Interviewer: What chemical problem does this site on 5-oxopent-3-ene-1,2,5-tricarboxylate decarboxylase pose for a binder?

Designer: It is made mostly of loops and strands, where nonpolar side chains lie among glycines, prolines and charged groups. A binder has to cover the greasy parts without leaving polar atoms buried and unpaired. All structures and outcomes here come from computation, not from experiment.

Interviewer: The target sequence is: MPDTPILFPRWPESHVGDGQAILLPRESSQLDYEGELAVIIGRKGRRVKKEEAMQFVAGYSCYNEGSVRDWQRHSTTYLQGKNFFHSGAFGPCMVTSDEILNPDSLVLETRLNGSVVQHESVADLIFKIPDLISYISTFIEIYPGDIIVTGTPSGVGHARQPPLWMKSGDTVEVEITHIGILKNTIELD

The starting minibinder, of 89 residues, is: MELESINKPIPPEIAEKIKELMKDFDPVPHAVLYMEGEEDDAIFIFFRDKKTGYAYLQIFEVKDGEVILERNEIIASPNSDVFLNRFLR

Computed backbone of the complex, before any changes:
């Protein structure tokens, strides 16, 4: 089990909203899903203490951290595979922190064409939200609107036997309790 | 549109500046959140635009009485029905 989280940026052009198409790049057949809880930061902070970290959360949403796995392996930074144009999704809404008193009570489920491919309690995250906020704010300043995507449960397509990839014409859903369903079709770029 | 924050009232002069920045939209707000910071405040507005049906998360920075639109994210397309019972108001 790692002692520290593995972090990488995704820039805004890498994701779309609910109901928009996720794009399968023409350069790869290995587009994978990653259902994740998105934590939306509401306050500027640096070196945020764990016991104060939840005061920095504005709200929550769903994220699909779509990953082009063969391109992810082109470097140790994951930059290429994690940042293909419109390869991920963010939505369908923001639920404010006052409406989710205990994010550990949330359950995440990813479905591909209606079939459940990931199912996990947020309580089972390796790094808890306060730990992530504290860790990240140690080396950068966090700002209102920053999105921390908290990690994906088991069941990603790459780890399956045989591997399971998202293909043109597929529908992928990421549902989180009390937030809603982030739903996207897959279209060829 | 009425900017009713769920936690802290938005000063009227700030609310008017936000409305001017949003003049090209016809918003139905679903969440308005005022987050106080040490130097700058932030106002989060999650809304559906009646003109296009798209839903947005917009984040406004408030500093020294000035308001800037810092972030404008499309979060849902017109075909989404995510705004039903949870996002009110």
């Amino acid at each position: 089990m790692p002692d520290t989280p593995i972090l990488f940026p995704r820039w805004p052009e890498s994701h779309v909203g609910d109901g928009q198409a996720i794009l399968l790049p023409r350069e790869s057949s290995q587009l994978d899903y990653e259902g994740e809880l998105a934590v939306i930061i509401g306050r500027k902070g640096r070196r945020v203490k764990k016991e104060e970290a939840m005061q920095f959360v504005a709200g929550y949403s769903c994220y699909n951290e779509g990953s082009v796995r063969d391109w992810q392996r082109h470097s140790t930074t994951y930059l290429q595979g994690k940042n293909f144009f419109h390869s991920g999704a963010f939505g369908p809404c923001m639920v404010t922190s006052d409406e989710i008193l205990n994010p550990d009570s949330l359950v995440l489920e990813t479905r591909l064409n209606g079939s459940v491919v990931q199912h996990e309690s947020v309580a089972d995250l390796i790094f808890k939200i306060p730990d992530l906020i504290s860790y990240i704010s140690t080396f950068i300043e966090i700002y209102p609107g920053d999105i921390i995507v908290t990690g994906t449960p088991s069941g990603v397509g790459h780890a399956r036997q045989p591997p399971l990839w998202m293909k043109s014409g597929d529908t992928v859903e990421v549902e989180i309790t009390h937030i809603g369903i982030l739903k996207n079709t897959i279209e060829l770029d | 549109m009425e900017l009713e924050s769920i936690n802290k009232p938005i000063p009227p002069e700030i609310a008017e500046k936000i409305k001017e920045l949003m003049k090209d939209f016809d918003p139905v707000p679903h969440a308005v959140l005022y987050m106080e910071g040490e130097e700058d405040d932030a106002i989060f507005i999650f809304f559906r635009d009646k003109k296009t049906g798209y839903a947005y998360l917009q984040i406004f920075e408030v500093k020294d009485g000035e308001v800037i639109l810092e972030r404008n994210e499309i979060i849902a397309s017109p075909n989404s029905d995510v705004f039903l019972n949870r996002f009110l108001r």

What does S80M do, in a binder loop?

Designer: The modelled interface deteriorates. Serine rests against the target's D18 and hydrogen-bonds to it, while the methionine variant has no reliably predicted pose. A long nonpolar side chain probably suits this polar spot poorly. The starting design remains our baseline.

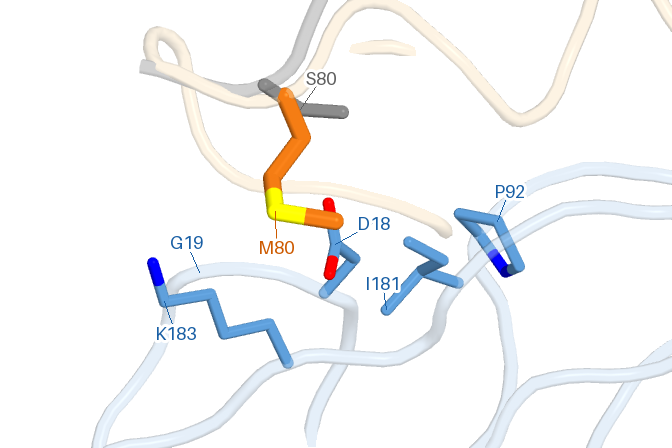
S80M is overlaid on the earlier pose near target D18, G19 and P92, with the old side chain gray, the new orange and target residues blue. Throughout, dashed lines are the polar contacts of just the one model drawn; the text follows the consensus of the predictions, so the two can differ.

Interviewer: How about A42R, I74Y and R86A together?

Designer: With these it also deteriorates. On the binder, A42 in strand 2 sits against target P144, I74 in strand 4 grazes target G17 and Q20, and R86 in helix 2 has no stable partner. The variant cannot be placed with confidence. Arginine may crowd P144, but the three effects can't be separated.

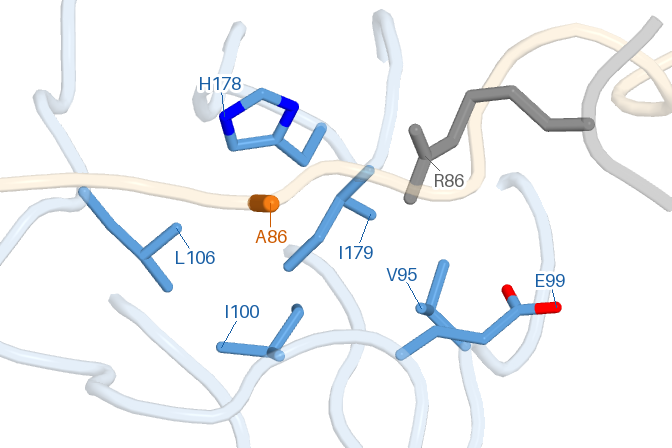
R86A is superimposed on the earlier pose beside target V95, E99 and H178.

Interviewer: And F44Y, in strand 2?

Designer: The modelled interface deteriorates. The phenylalanine ring lies against target G42, A58, M94 and P144, and with tyrosine the binding mode becomes uncertain. Only a hydroxyl is added, so the likely cost is burying a polar group in a snug, nonpolar space.

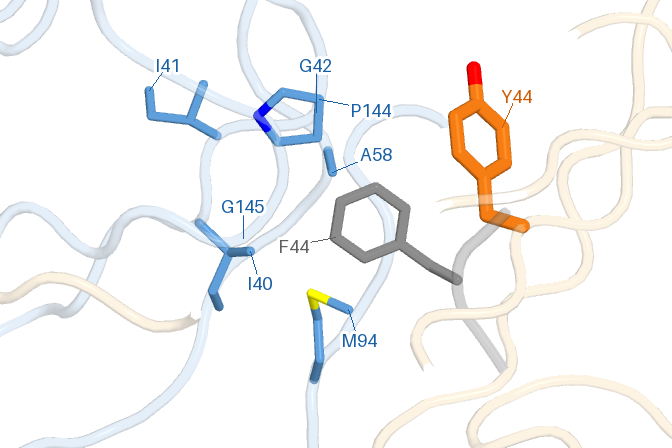
F44Y is shown among target G42, A58, M94 and P144.

Interviewer: What comes of combining E39S, E73F and I75R?

Designer: A deterioration, with no dependable pose. In the baseline, loop residue E39 forms a salt bridge with target K44, and E73 in strand 4 hydrogen-bonds to target H15. Binder I75 pairs backbones with target D18 and covers the target's F90 through C93. Putting a charge on that patch could be costly, though any of the changes may contribute.

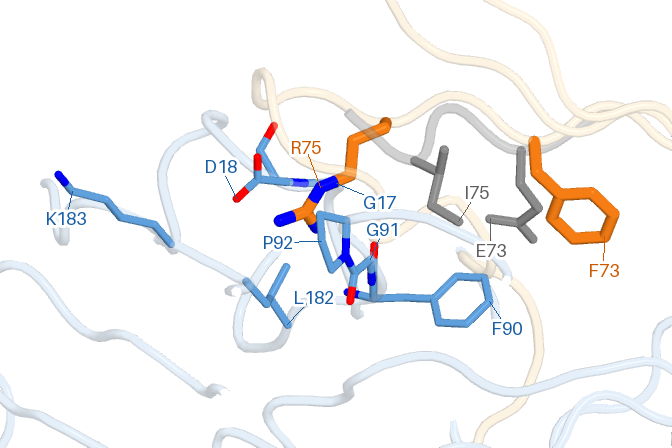
I75R and E73F are laid onto the earlier pose near target D18, F90 and P92.

Interviewer: Suppose I75N comes with L33F and M35L in strand 1.

Designer: Again the modelled interface deteriorates. Binder L33 ordinarily touches target A58, and M35 lies on target G42 and R43, but this variant finds no convincing position. Both variants that make position 75 polar fare poorly, which suggests a need for nonpolar packing there, although neither isolates it.

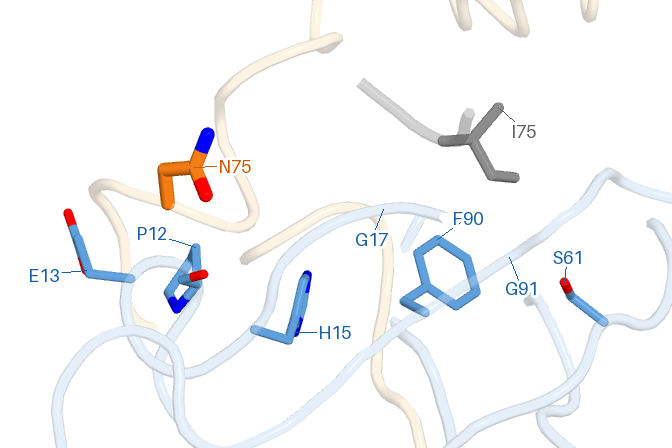
I75N is overlaid on the earlier pose with target H15, G17, F90 and G91.

Interviewer: What about E73A alone?

Designer: The modelled interface is essentially unchanged. The hydrogen bond to target H15 goes, while binder E61 comes to rest on target P144 and binder R71 bonds to that proline's backbone. Either the lost bond matters little or these contacts compensate. The baseline keeps E73.

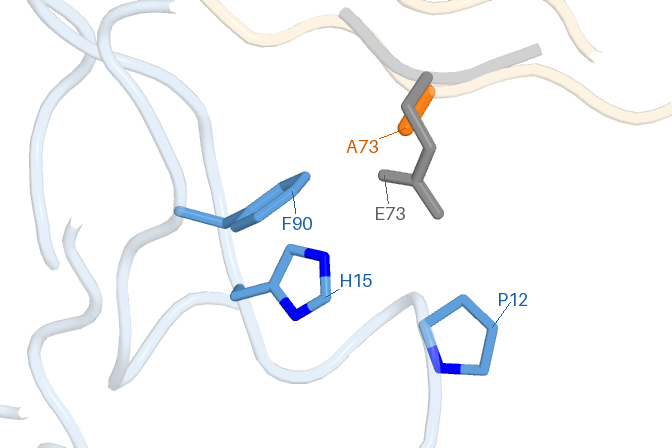
E73A appears with target P12, H15 and F90.

Interviewer: E70R reverses a charge on strand 4. What happens?

Designer: The modelled interface improves, and this becomes the baseline. Glutamate has no lasting contact, whereas arginine lies against target Y143, and neighboring R71 gains packing with target G145 and I147. Arginine's reach and flat charged end plausibly suit an aromatic ring. The gain comes even though binder I6, L33 and F44 lose some packing and binder K63 approaches the like charge of target K44.

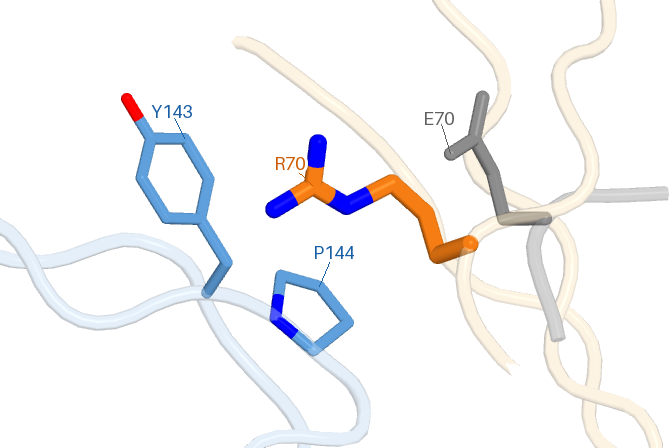
E70R is shown beside target Y143 and P144.

Interviewer: And R70F at that same position?

Designer: That makes the modelled interface deteriorate, so arginine stays. Phenylalanine still meets target Y143, so touching that ring is apparently not enough. Other contacts shift both ways: binder R71, for example, leaves target I147 but forms a salt bridge with target D146. They offer no clear explanation.

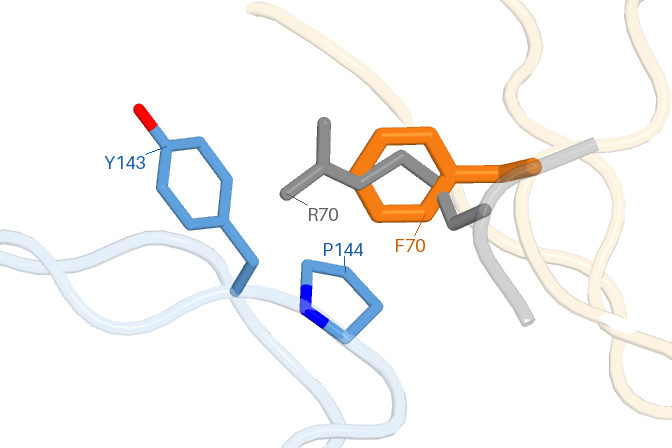
R70F is drawn with target Y143 and P144.

Interviewer: How does R86M fare, in helix 2?

Designer: The modelled interface deteriorates. In the current baseline, R86 leans on target V95, forms a salt bridge with target E99 and hydrogen-bonds to the backbone of target H178. Methionine keeps none of this, presumably because it lacks both the charge and the hydrogen-bond donors.

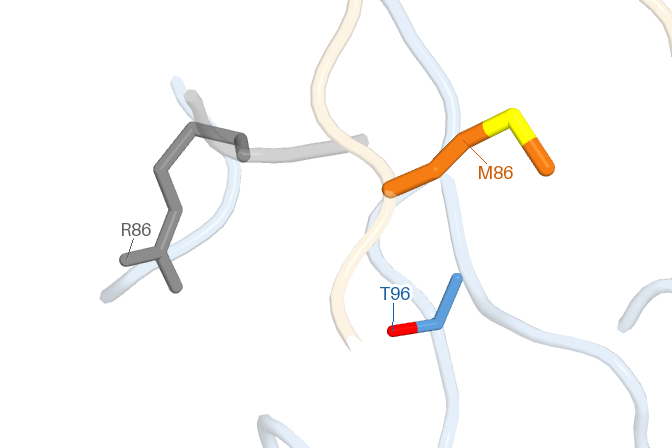
R86M is shown near target T96, with the old binder laid onto the new pose.

Interviewer: What is the effect of F46Q, in strand 2?

Designer: The modelled interface improves greatly, giving a new baseline. F46, which touches target C93 in the starting design, has no consistent contact once R70 is present. Glutamine both nestles against target M94 and hydrogen-bonds to its backbone, probably satisfying a polar group that a phenyl ring cannot. Binder L33, F44 and L57 also gain packing, while binder F87 leaves M94.

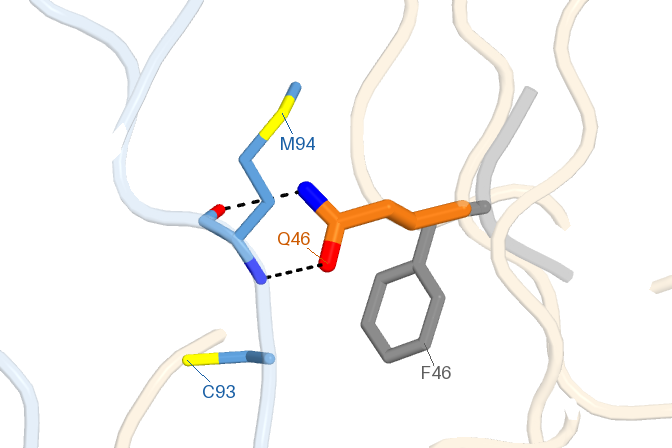
F46Q appears beside target C93 and M94.

Interviewer: What about I74N, on strand 4?

Designer: The modelled interface holds about level. Isoleucine only brushes target V16, G17, Q20 and F90. Asparagine hydrogen-bonds to Q20, but binder Y54 loses its contact with that residue, so the two may cancel. I74 is retained.

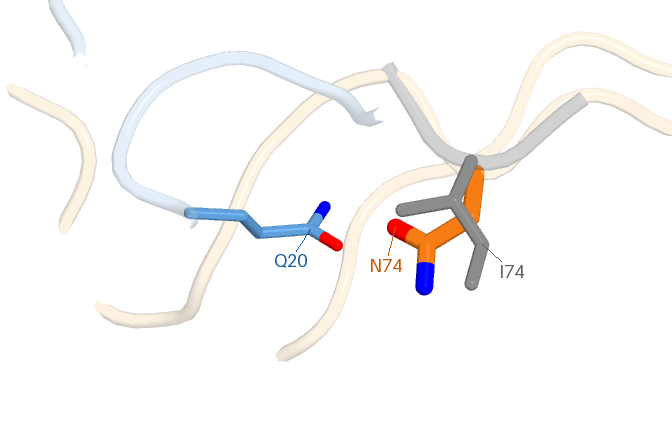
I74N is shown with target Q20.

Interviewer: Now take Q46F, R70L and V82L together.

Designer: Together they make the modelled interface deteriorate. Position 46 trades its backbone bond to target M94 for contact with C93, position 70 moves from target Y143 to P144, and position 82 in helix 2 stays on target P92. Binder R86 also loses its salt bridge. Removing glutamine probably contributes, given its effect alone, but the other changes may too.

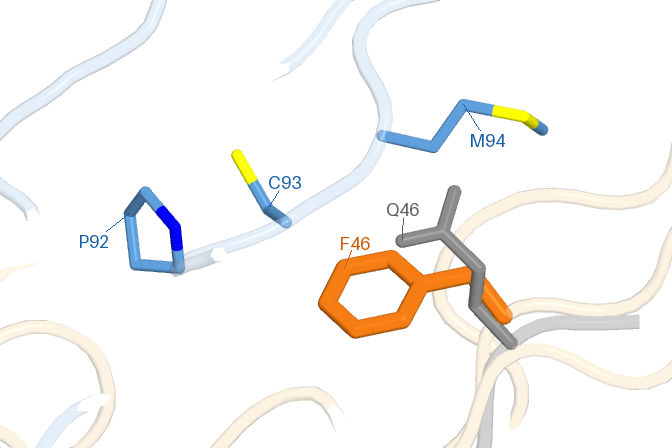
Q46F is drawn alongside target P92, C93 and M94.

Interviewer: And L57N, in strand 3?

Designer: The modelled interface deteriorates sharply. Leucine spans target F90 and M94, and with asparagine no trustworthy pose emerges. This looks like part of the hydrophobic center, where an amide would give up water without finding a good partner.

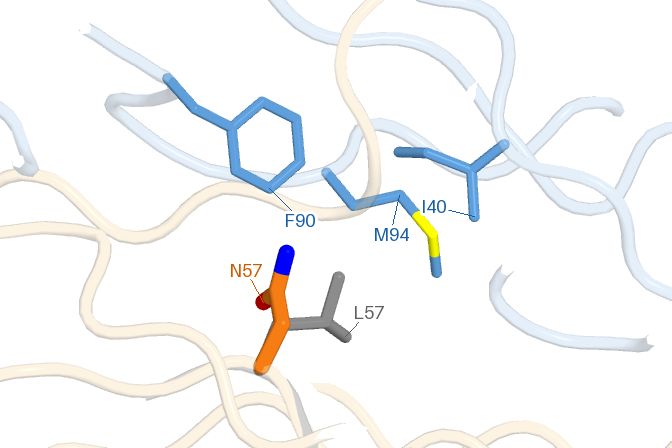
L57N is superimposed on the earlier pose near target I40, F90 and M94.

Interviewer: What does the loop change E39R do?

Designer: It leaves the modelled interface much as it is. The salt bridge to target K44 disappears and arginine finds no regular partner, which suggests that this bridge contributes little. The change is not carried forward.

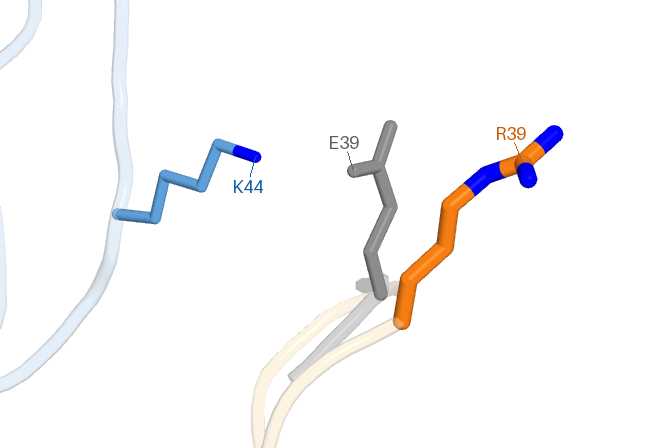
E39R appears near target K44.

Interviewer: How about E39K and D40S in that loop, plus I59V in strand 3?

Designer: Here the modelled interface improves, and all three enter the baseline. K39 lies along target K44 and forms a salt bridge with target E141. S40, like the aspartate, only skims K44, and V59 keeps isoleucine's contacts with target P144 and G145. Binder L33 and F44 lose some packing. The new charge pair may help, but no variant isolates it.

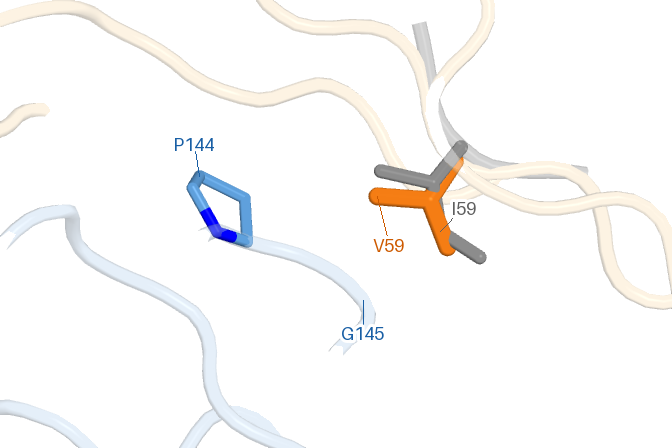
I59V is shown against target P144 and G145.

Interviewer: What follows from F44W, E61M and E73Q?

Designer: A large deterioration, with no credible placement of the binder. In the baseline, F44 fits against target G42, A58 and M94, E61 in strand 3 lightly touches target K44, Y143 and P144, and E73 meets target H15 and F90. Tryptophan may be too bulky, consistent with the tyrosine result, but it can't be singled out.

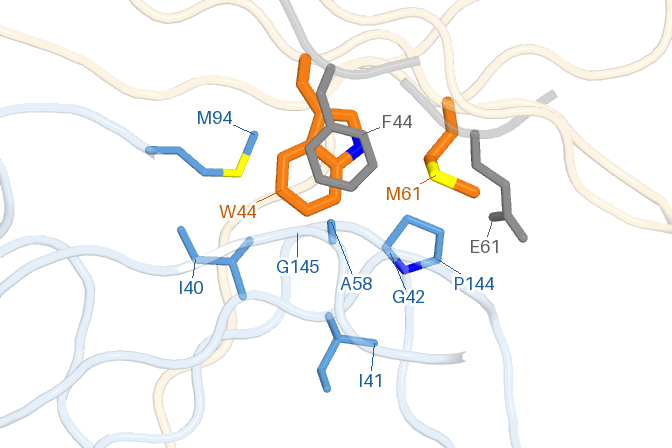
F44W and E61M are drawn with target G42, A58, M94 and P144.

Interviewer: And G37E, in the loop after strand 1?

Designer: The modelled interface deteriorates, so glycine stays. It hardly reaches target R43, whereas glutamate presses against it and forms a salt bridge. However, binder E36 loses its backbone hydrogen bond to R43, and binder R86 slips off target V95. Glycine may permit a loop shape worth more than the added charge pair.

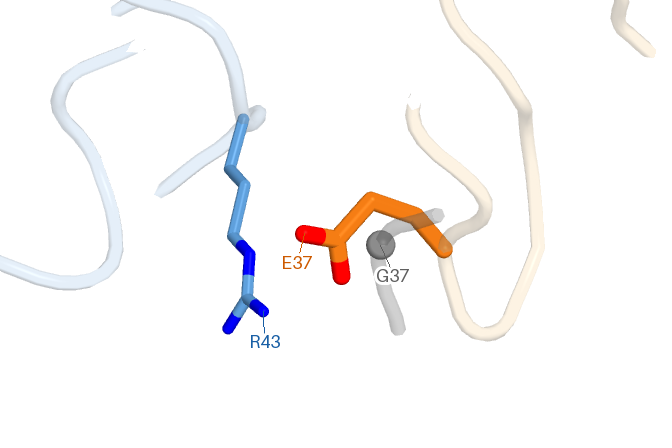
G37E is shown beside target R43.

Interviewer: Which design comes out best overall?

Designer: The one carrying E39K, D40S, F46Q, I59V and E70R. Its modelled interface is confidently predicted and greatly improved over the start.

Its sequence is: MELESINKPIPPEIAEKIKELMKDFDPVPHAVLYMEGEKSDAIFIQFRDKKTGYAYLQVFEVKDGEVILRRNEIIASPNSDVFLNRFLR

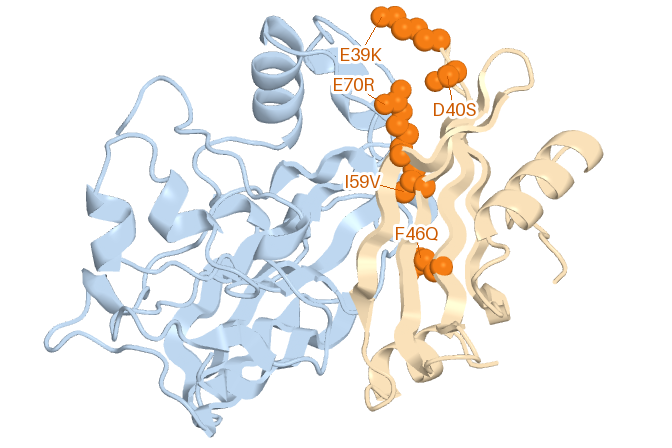
The whole final complex shows the target in pale blue and the binder in pale orange, with side chains that differ from the start as orange spheres.

Interviewer: So what does this target want from a binder?

Designer: The predictions favor a nonpolar center, with binder F44 and L57 around target M94, and probably I75 over target F90 and P92. Beside it they favor glutamine at binder position 46, which bonds to the backbone of M94 and gives the largest single gain.

Around that center, they favor a small polar residue, S80, at target D18, and arginines at 70 and 86 facing target Y143 and E99. Backbone hydrogen bonds tie binder I75 and S77 to target D18, and binder E36 to target R43, with glycine preferred to glutamate at 37. Binder K39, S40 and V59 are supported only as a set, while positions 73 and 74 tolerate the single changes tried.

The predictions argue against enlarging F44, making L57 polar, or giving positions 46, 70, 80 and 86 purely nonpolar side chains. They also caution against adding a salt bridge at the edge when it costs a backbone hydrogen bond.